# Reshaping a minibinder against a PaaI family thioesterase

The target was a PaaI family thioesterase from Arcanobacterium, or possibly one domain of it. Its site combined helices, loops and a strand in a largely hydrophobic surface, bordered by acidic side chains and accessible backbone.

Target sequence: MAENKIDLEAFTSLSARREFLANLPQLTADFQALLGDDLLRLGLEVHVAGGEMAICSLGVAGFRQHQGICMGGANALLGECAGSFAASLAAPAGKIAIGTDIQMRHLRVTKSGRIYCLARQLRISANSGVYSLRIYREDGELTAAGSHACVFK

The starting design was a 93-residue minibinder that met this site with its first two helices.

Starting sequence: SIAEYLSSLLEGNLLGMIALAEMNVNDMSLEKKRRVLKALIRAAKRLVKFLAKNGTKEQRRRAKRILKKVKKIFKKFKKDPNYDIAAALAKIR

Every structure and binding outcome described here was computed, not measured. Each mutant was built on the template, meaning the best design at that point, and compared with it. Mutations always refer to the binder.

## 1. V36T

V36, in helix 2, rested against the target's A33 and L34. The prediction for V36T: essentially no change in binding, so the template stayed.

Threonine kept the contact with target L34 but not A33, and binder L20 also lost touch with L34. The similar branched shape of threonine and valine probably made the swap tolerable.

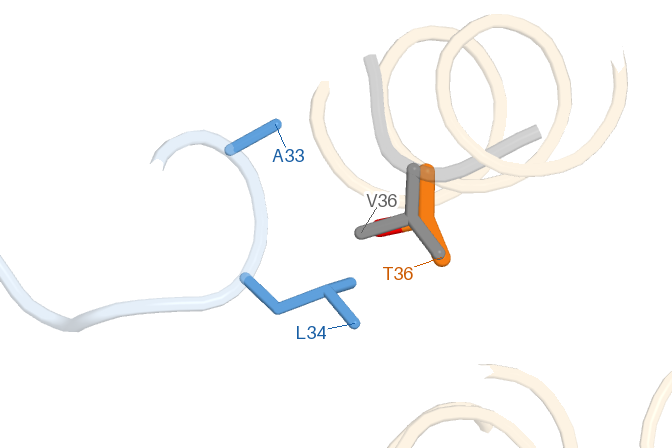
V36T beside target A33 and L34, with the old side chain gray, the new one orange and target residues blue. These views use one predicted model apiece and draw its polar contacts as dashes; the text follows the consensus of the predictions, so the two can differ.

## 2. M17R

M17, in helix 1, lay against target D30, F31 and L34. Once M17R was introduced, the predicted interaction weakened sharply, and the mutation was dropped.

The mutant could not be placed reliably on the target. Although D30 offered a possible charge partner, arginine was probably a poor match for the hydrophobic F31 and L34.

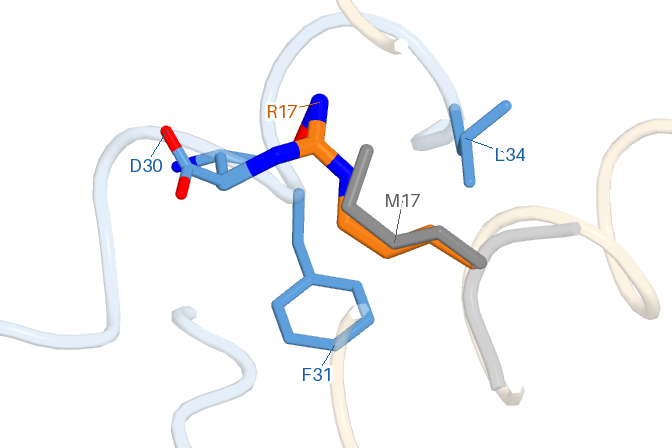
M17R with target D30, F31 and L34.

## 3. R46E

R46, in helix 2, formed a salt bridge with target D30. In models of the complex, the R46E variant bound far less favorably than the template and was set aside.

No dependable binding arrangement emerged. Reversing the charge plausibly turned attraction to D30 into repulsion.

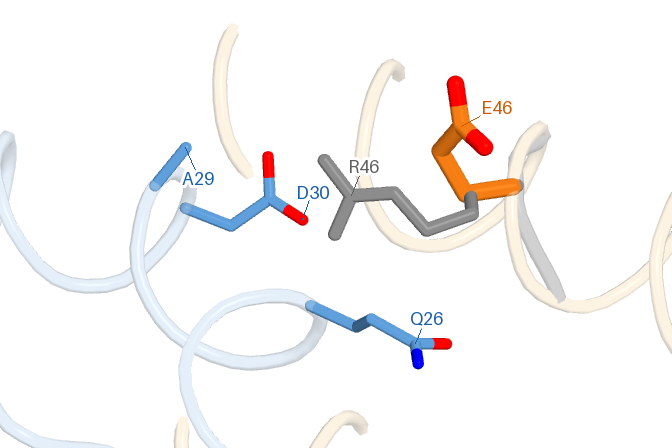
R46E laid onto the earlier design's pose, near target Q26, A29 and D30.

## 4. L15M and G16S

In helix 1, L15 touched target A2, while G16 only grazed A49 and L89. The predicted effect of L15M with G16S was improved target engagement, and this mutant became the template.

M15 made no lasting contact, whereas S16 nestled against target A49 and L89 and hydrogen-bonded to the A49 backbone. Serine's added contacts offered a likely explanation, but neither mutation was tested alone.

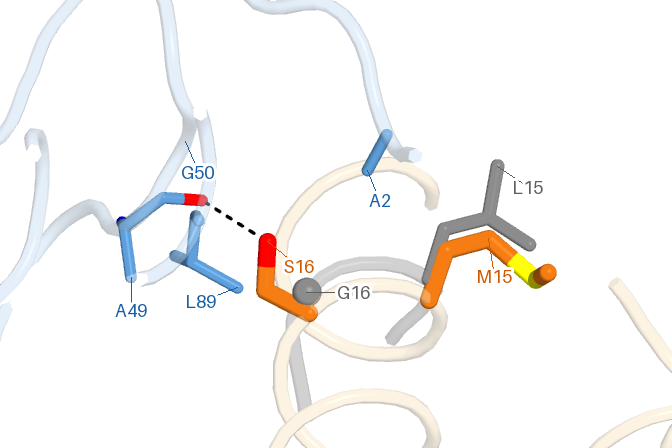
G16S and L15M with target A2, A49, G50 and L89.

## 5. S16F and V36M

S16 held its hydrogen bond to target A49 and touched L89, while V36 sat against A33 and L34. On this prediction, S16F with V36M made binding much weaker, and both were discarded.

F16 reached target M1, A49, G50 and L89 but lacked the hydrogen bond. M36 had no consistent partner, and binder M17 traded target D30 for A29. The lost bond, the lost helix 2 packing, or both could have been responsible.

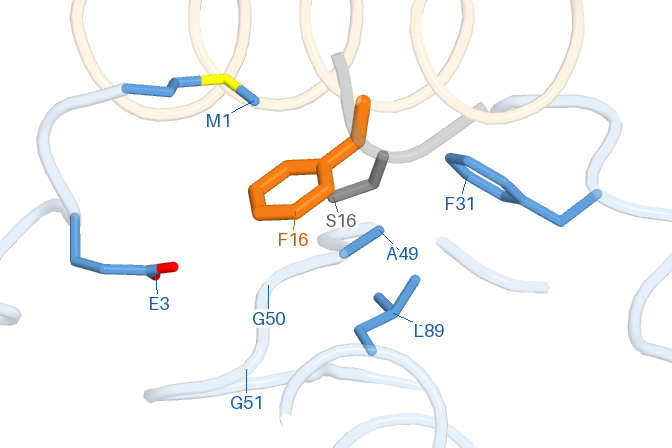
S16F among target M1, E3, F31, A49, G50, G51 and L89.

## 6. R46L

In this template, R46 only brushed target A29 and D30. R46L appeared to hurt modelled binding and was not kept.

Leucine settled against target N23 and L27, while binder Y5 lost its contact with target I6. Together with R46E, this suggested that a positive charge suited the region near D30 even without a steady salt bridge.

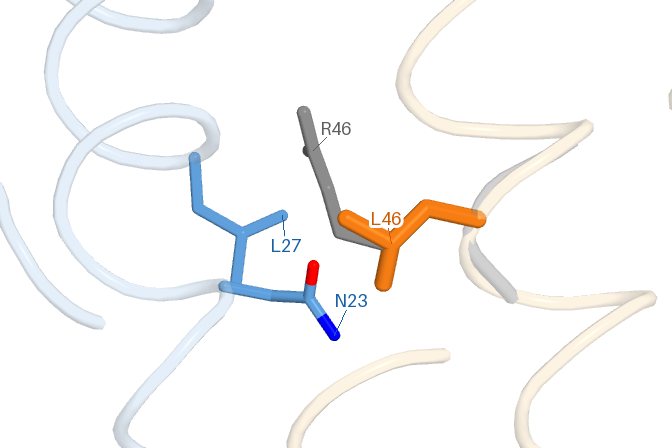
R46L near target N23 and L27, with the old binder laid onto the new pose.

## 7. I2D and L10D

In helix 1, I2 lightly touched target E19, and L10 leaned on target L27. The prediction for I2D with L10D: a far worse binder, which left the template in place.

D2 found no stable contact, D10 merely grazed target P25, and binder L9 also let go of L27. One acid probably disrupted the hydrophobic cover over L27, and the other may have been repelled by E19. Their shares could not be separated.

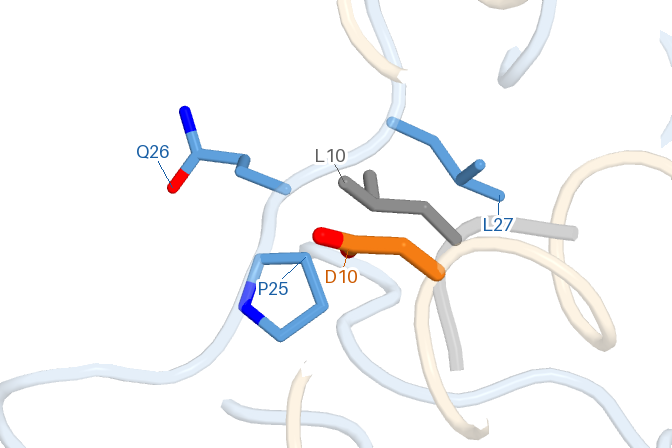
L10D with target P25, Q26 and L27.

## 8. Y5G and N13I

Y5 lay against target I6 and F20 and hydrogen-bonded to the D7 backbone. N13, farther along helix 1, touched target F31 and bonded to the backbone of L27, H47 and A49. Once Y5G and N13I were introduced, the computed interaction weakened greatly, and neither was retained.

The model gave no trustworthy placement. Glycine removed a large side chain and may have loosened the helix, while isoleucine could not reproduce asparagine's side-chain hydrogen bonds. Either might have sufficed.

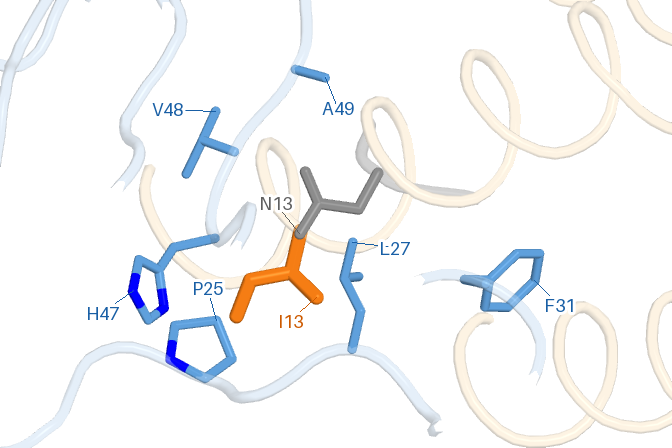
N13I among target P25, L27, F31, H47, V48 and A49.

## 9. N13L and V36M

N13 linked the target backbone at L27, H47 and A49, and V36 covered target A33 and L34. In the modelled complex, the variant carrying N13L and V36M bound far less favorably than the template and was rejected.

Again the binder's position was uncertain. Both hydrophobic replacements of N13 accompanied large losses, suggesting that the target backbone needed a polar partner there. However, V36M had also appeared in another much weaker prediction and remained a suspect.

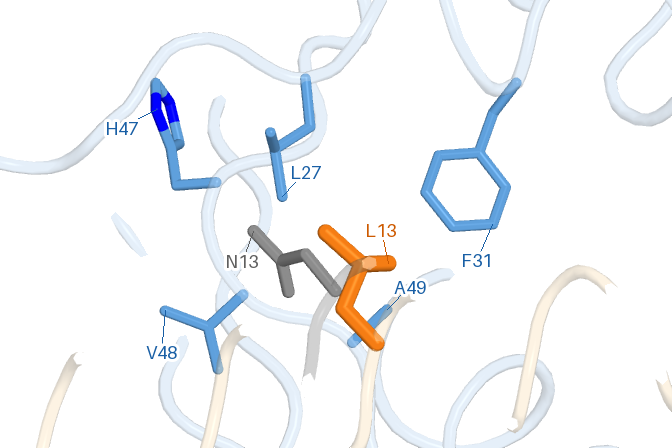
N13L with target L27, F31, H47, V48 and A49.

## 10. I2M

I2, at the start of helix 1, made only glancing contact with target E19. The computed effect of I2M was better target engagement, making this mutant the template.

Methionine packed against both E19 and F20 of the target. Its longer, flexible side chain probably reached nonpolar surface that branched isoleucine could not.

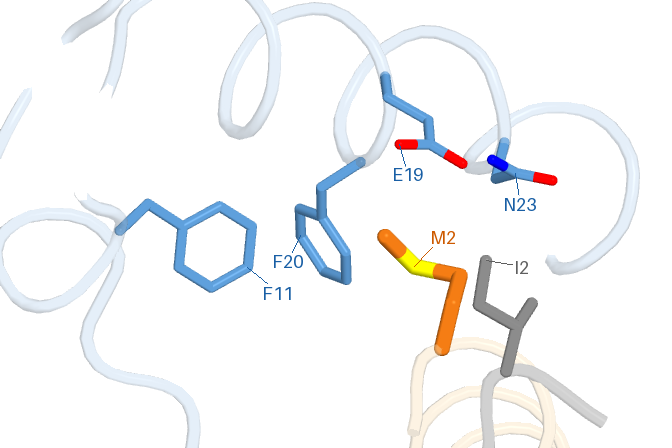
I2M with target F11, E19, F20 and N23.

## 11. Y5M and M23R

Y5 now rested on target I6, while M23, late in helix 1, skimmed S88 and L89. On this prediction, Y5M with M23R made binding stronger, and both entered the template.

M5 contacted target I6 and F20, and R23 hydrogen-bonded to the backbone of target S88. Binder R46 exchanged its salt bridge with D30 for hydrogen bonds to the target backbone at P25, Q26 and T28. Better packing and added polar contacts could each have contributed, so neither mutation earned sole credit.

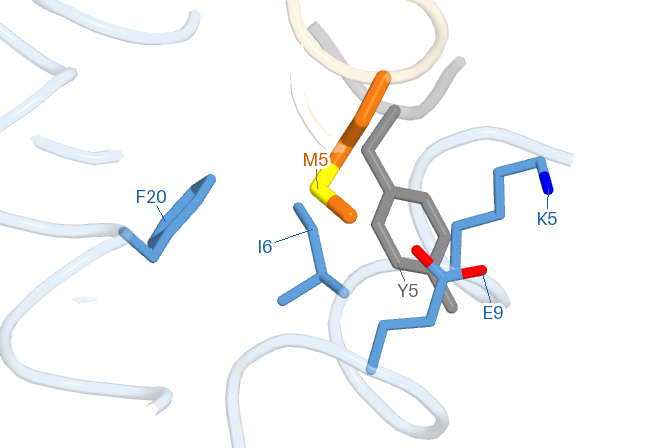
Y5M with target K5, I6, E9 and F20.

## 12. L6Q and S16W

L6, in helix 1, lay on target N23 and L27, and S16 contacted A49 and L89. L6Q with S16W appeared to hurt predicted binding severely, so the template stood.

The binder shifted on the target. Q6 scarcely reached N23, while W16 touched M1, A49, G50 and L89 and kept a hydrogen bond to the A49 backbone. Binder M2 lost target N23, and binder L9 and L10 both left L27, although N13 gained packing there. Losing the leucine cluster around L27 was a plausible cause.

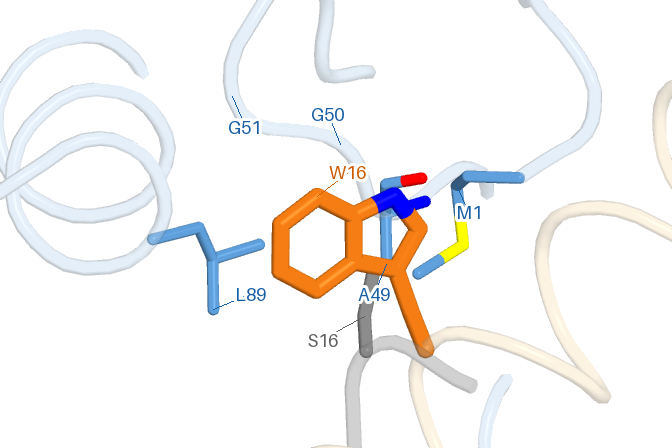
S16W with target M1, A49, G50, G51 and L89.

## 13. L9R and L20F

In helix 1, L9 sat among target I6, F20, L27 and V48, while L20 met target F31, L34, F85 and L89. The prediction for L9R with L20F: a worse binder, which was not carried forward.

R9 retained only L27, and the new phenylalanine lost target F85. Binder M2 also lost target F20, and R46 gave up its bonds to P25 and Q26. Leucine seemed to fit these hydrophobic patches better, though the paired mutations could not be judged individually.

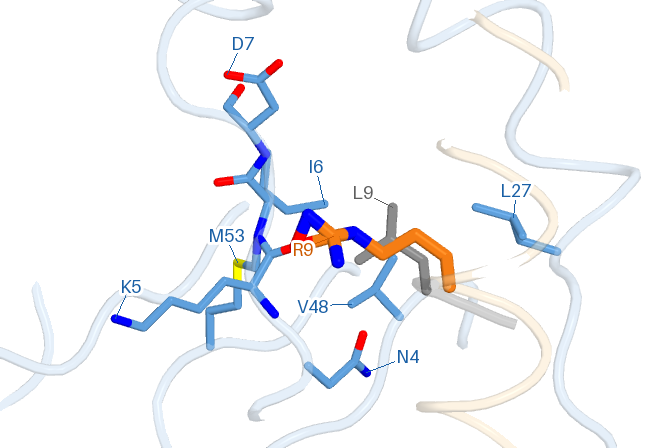
L9R among target N4, K5, I6, D7, L27, V48 and M53.

## 14. E4D and A39D

E4, in helix 1, had no regular target contact, and A39, in helix 2, lightly met target D30 and A33. Once E4D and A39D were introduced, the predicted interaction remained about the same, as did the template.

D4 stayed unengaged, while D39 hydrogen-bonded to the target backbone at Q32 and A33. Binder K32 gained target A33, and R46 recovered its salt bridge with D30 but lost its bond to P25. These added contacts did not explain the flat result.

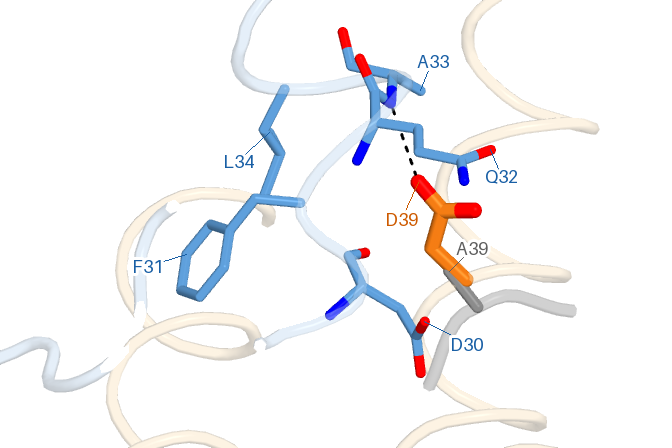
A39D beside target D30, F31, Q32, A33 and L34.

## 15. S8F and S16W

S8, in helix 1, had no persistent partner, while S16 touched target L89 and bonded to the A49 backbone. In models of the complex, the variant with S8F and S16W bound about as favorably as the template, which was retained.

F8 reached target K5, and W16 lay against F31, A49, G50 and L89 without the hydrogen bond. Binder N13, L20 and R46 lost contact with target V48, F85 and P25, respectively. Position 16 could evidently hold a large ring, making L6Q the likelier cause of the loss in mutant 12, unless S8F compensated here.

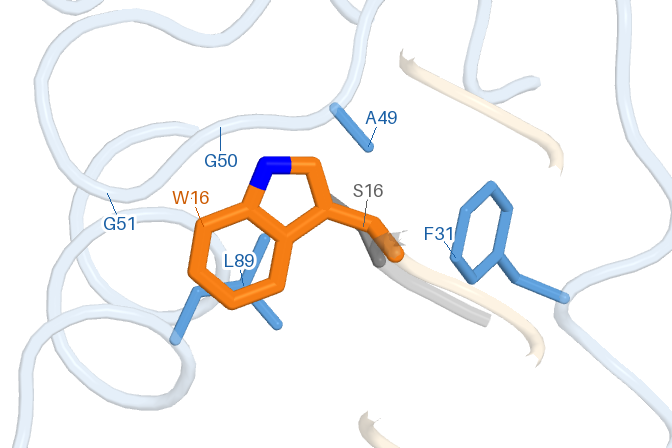
S16W with target F31, A49, G50, G51 and L89.

## The final design and what the target favored

The best design was mutant 11, carrying I2M, Y5M, L15M, G16S and M23R. It was predicted to bind far better than the starting design, with a confidently modelled interface.

Final sequence: SMAEMLSSLLEGNLMSMIALAERNVNDMSLEKKRRVLKALIRAAKRLVKFLAKNGTKEQRRRAKRILKKVKKIFKKFKKDPNYDIAAALAKIR

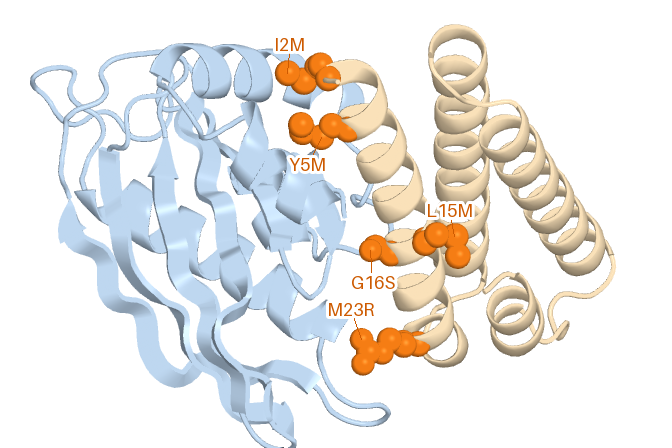
The whole final complex, with the target pale blue, the binder pale orange and side chains that differ from the start as orange spheres.

The predictions favored a hydrophobic face along binder helix 1. Flexible M2 and M5 covered target F20 and its surroundings, L6, L9 and L10 enclosed target L27, and M17 and L20 covered target F31 and L34. On helix 2, a small branched residue at position 36 suited target L34.

Polar side chains were favored where they could reach the target backbone: N13 at L27, H47 and A49, S16 at A49, and R23 at S88, although each was changed only alongside another mutation. Near target D30, the predictions favored positive charge, with binder R42 forming the final salt bridge and R46 bonding to the neighboring backbone.

The clearest changes to avoid were arginine at binder position 17 and glutamate or leucine at 46. Paired mutations also argued against charged or polar replacements for L6, L9 and L10, hydrophobic replacements for N13, and methionine at 36. Large aromatic residues at 16 added contacts but never improved predicted binding in the combinations tried.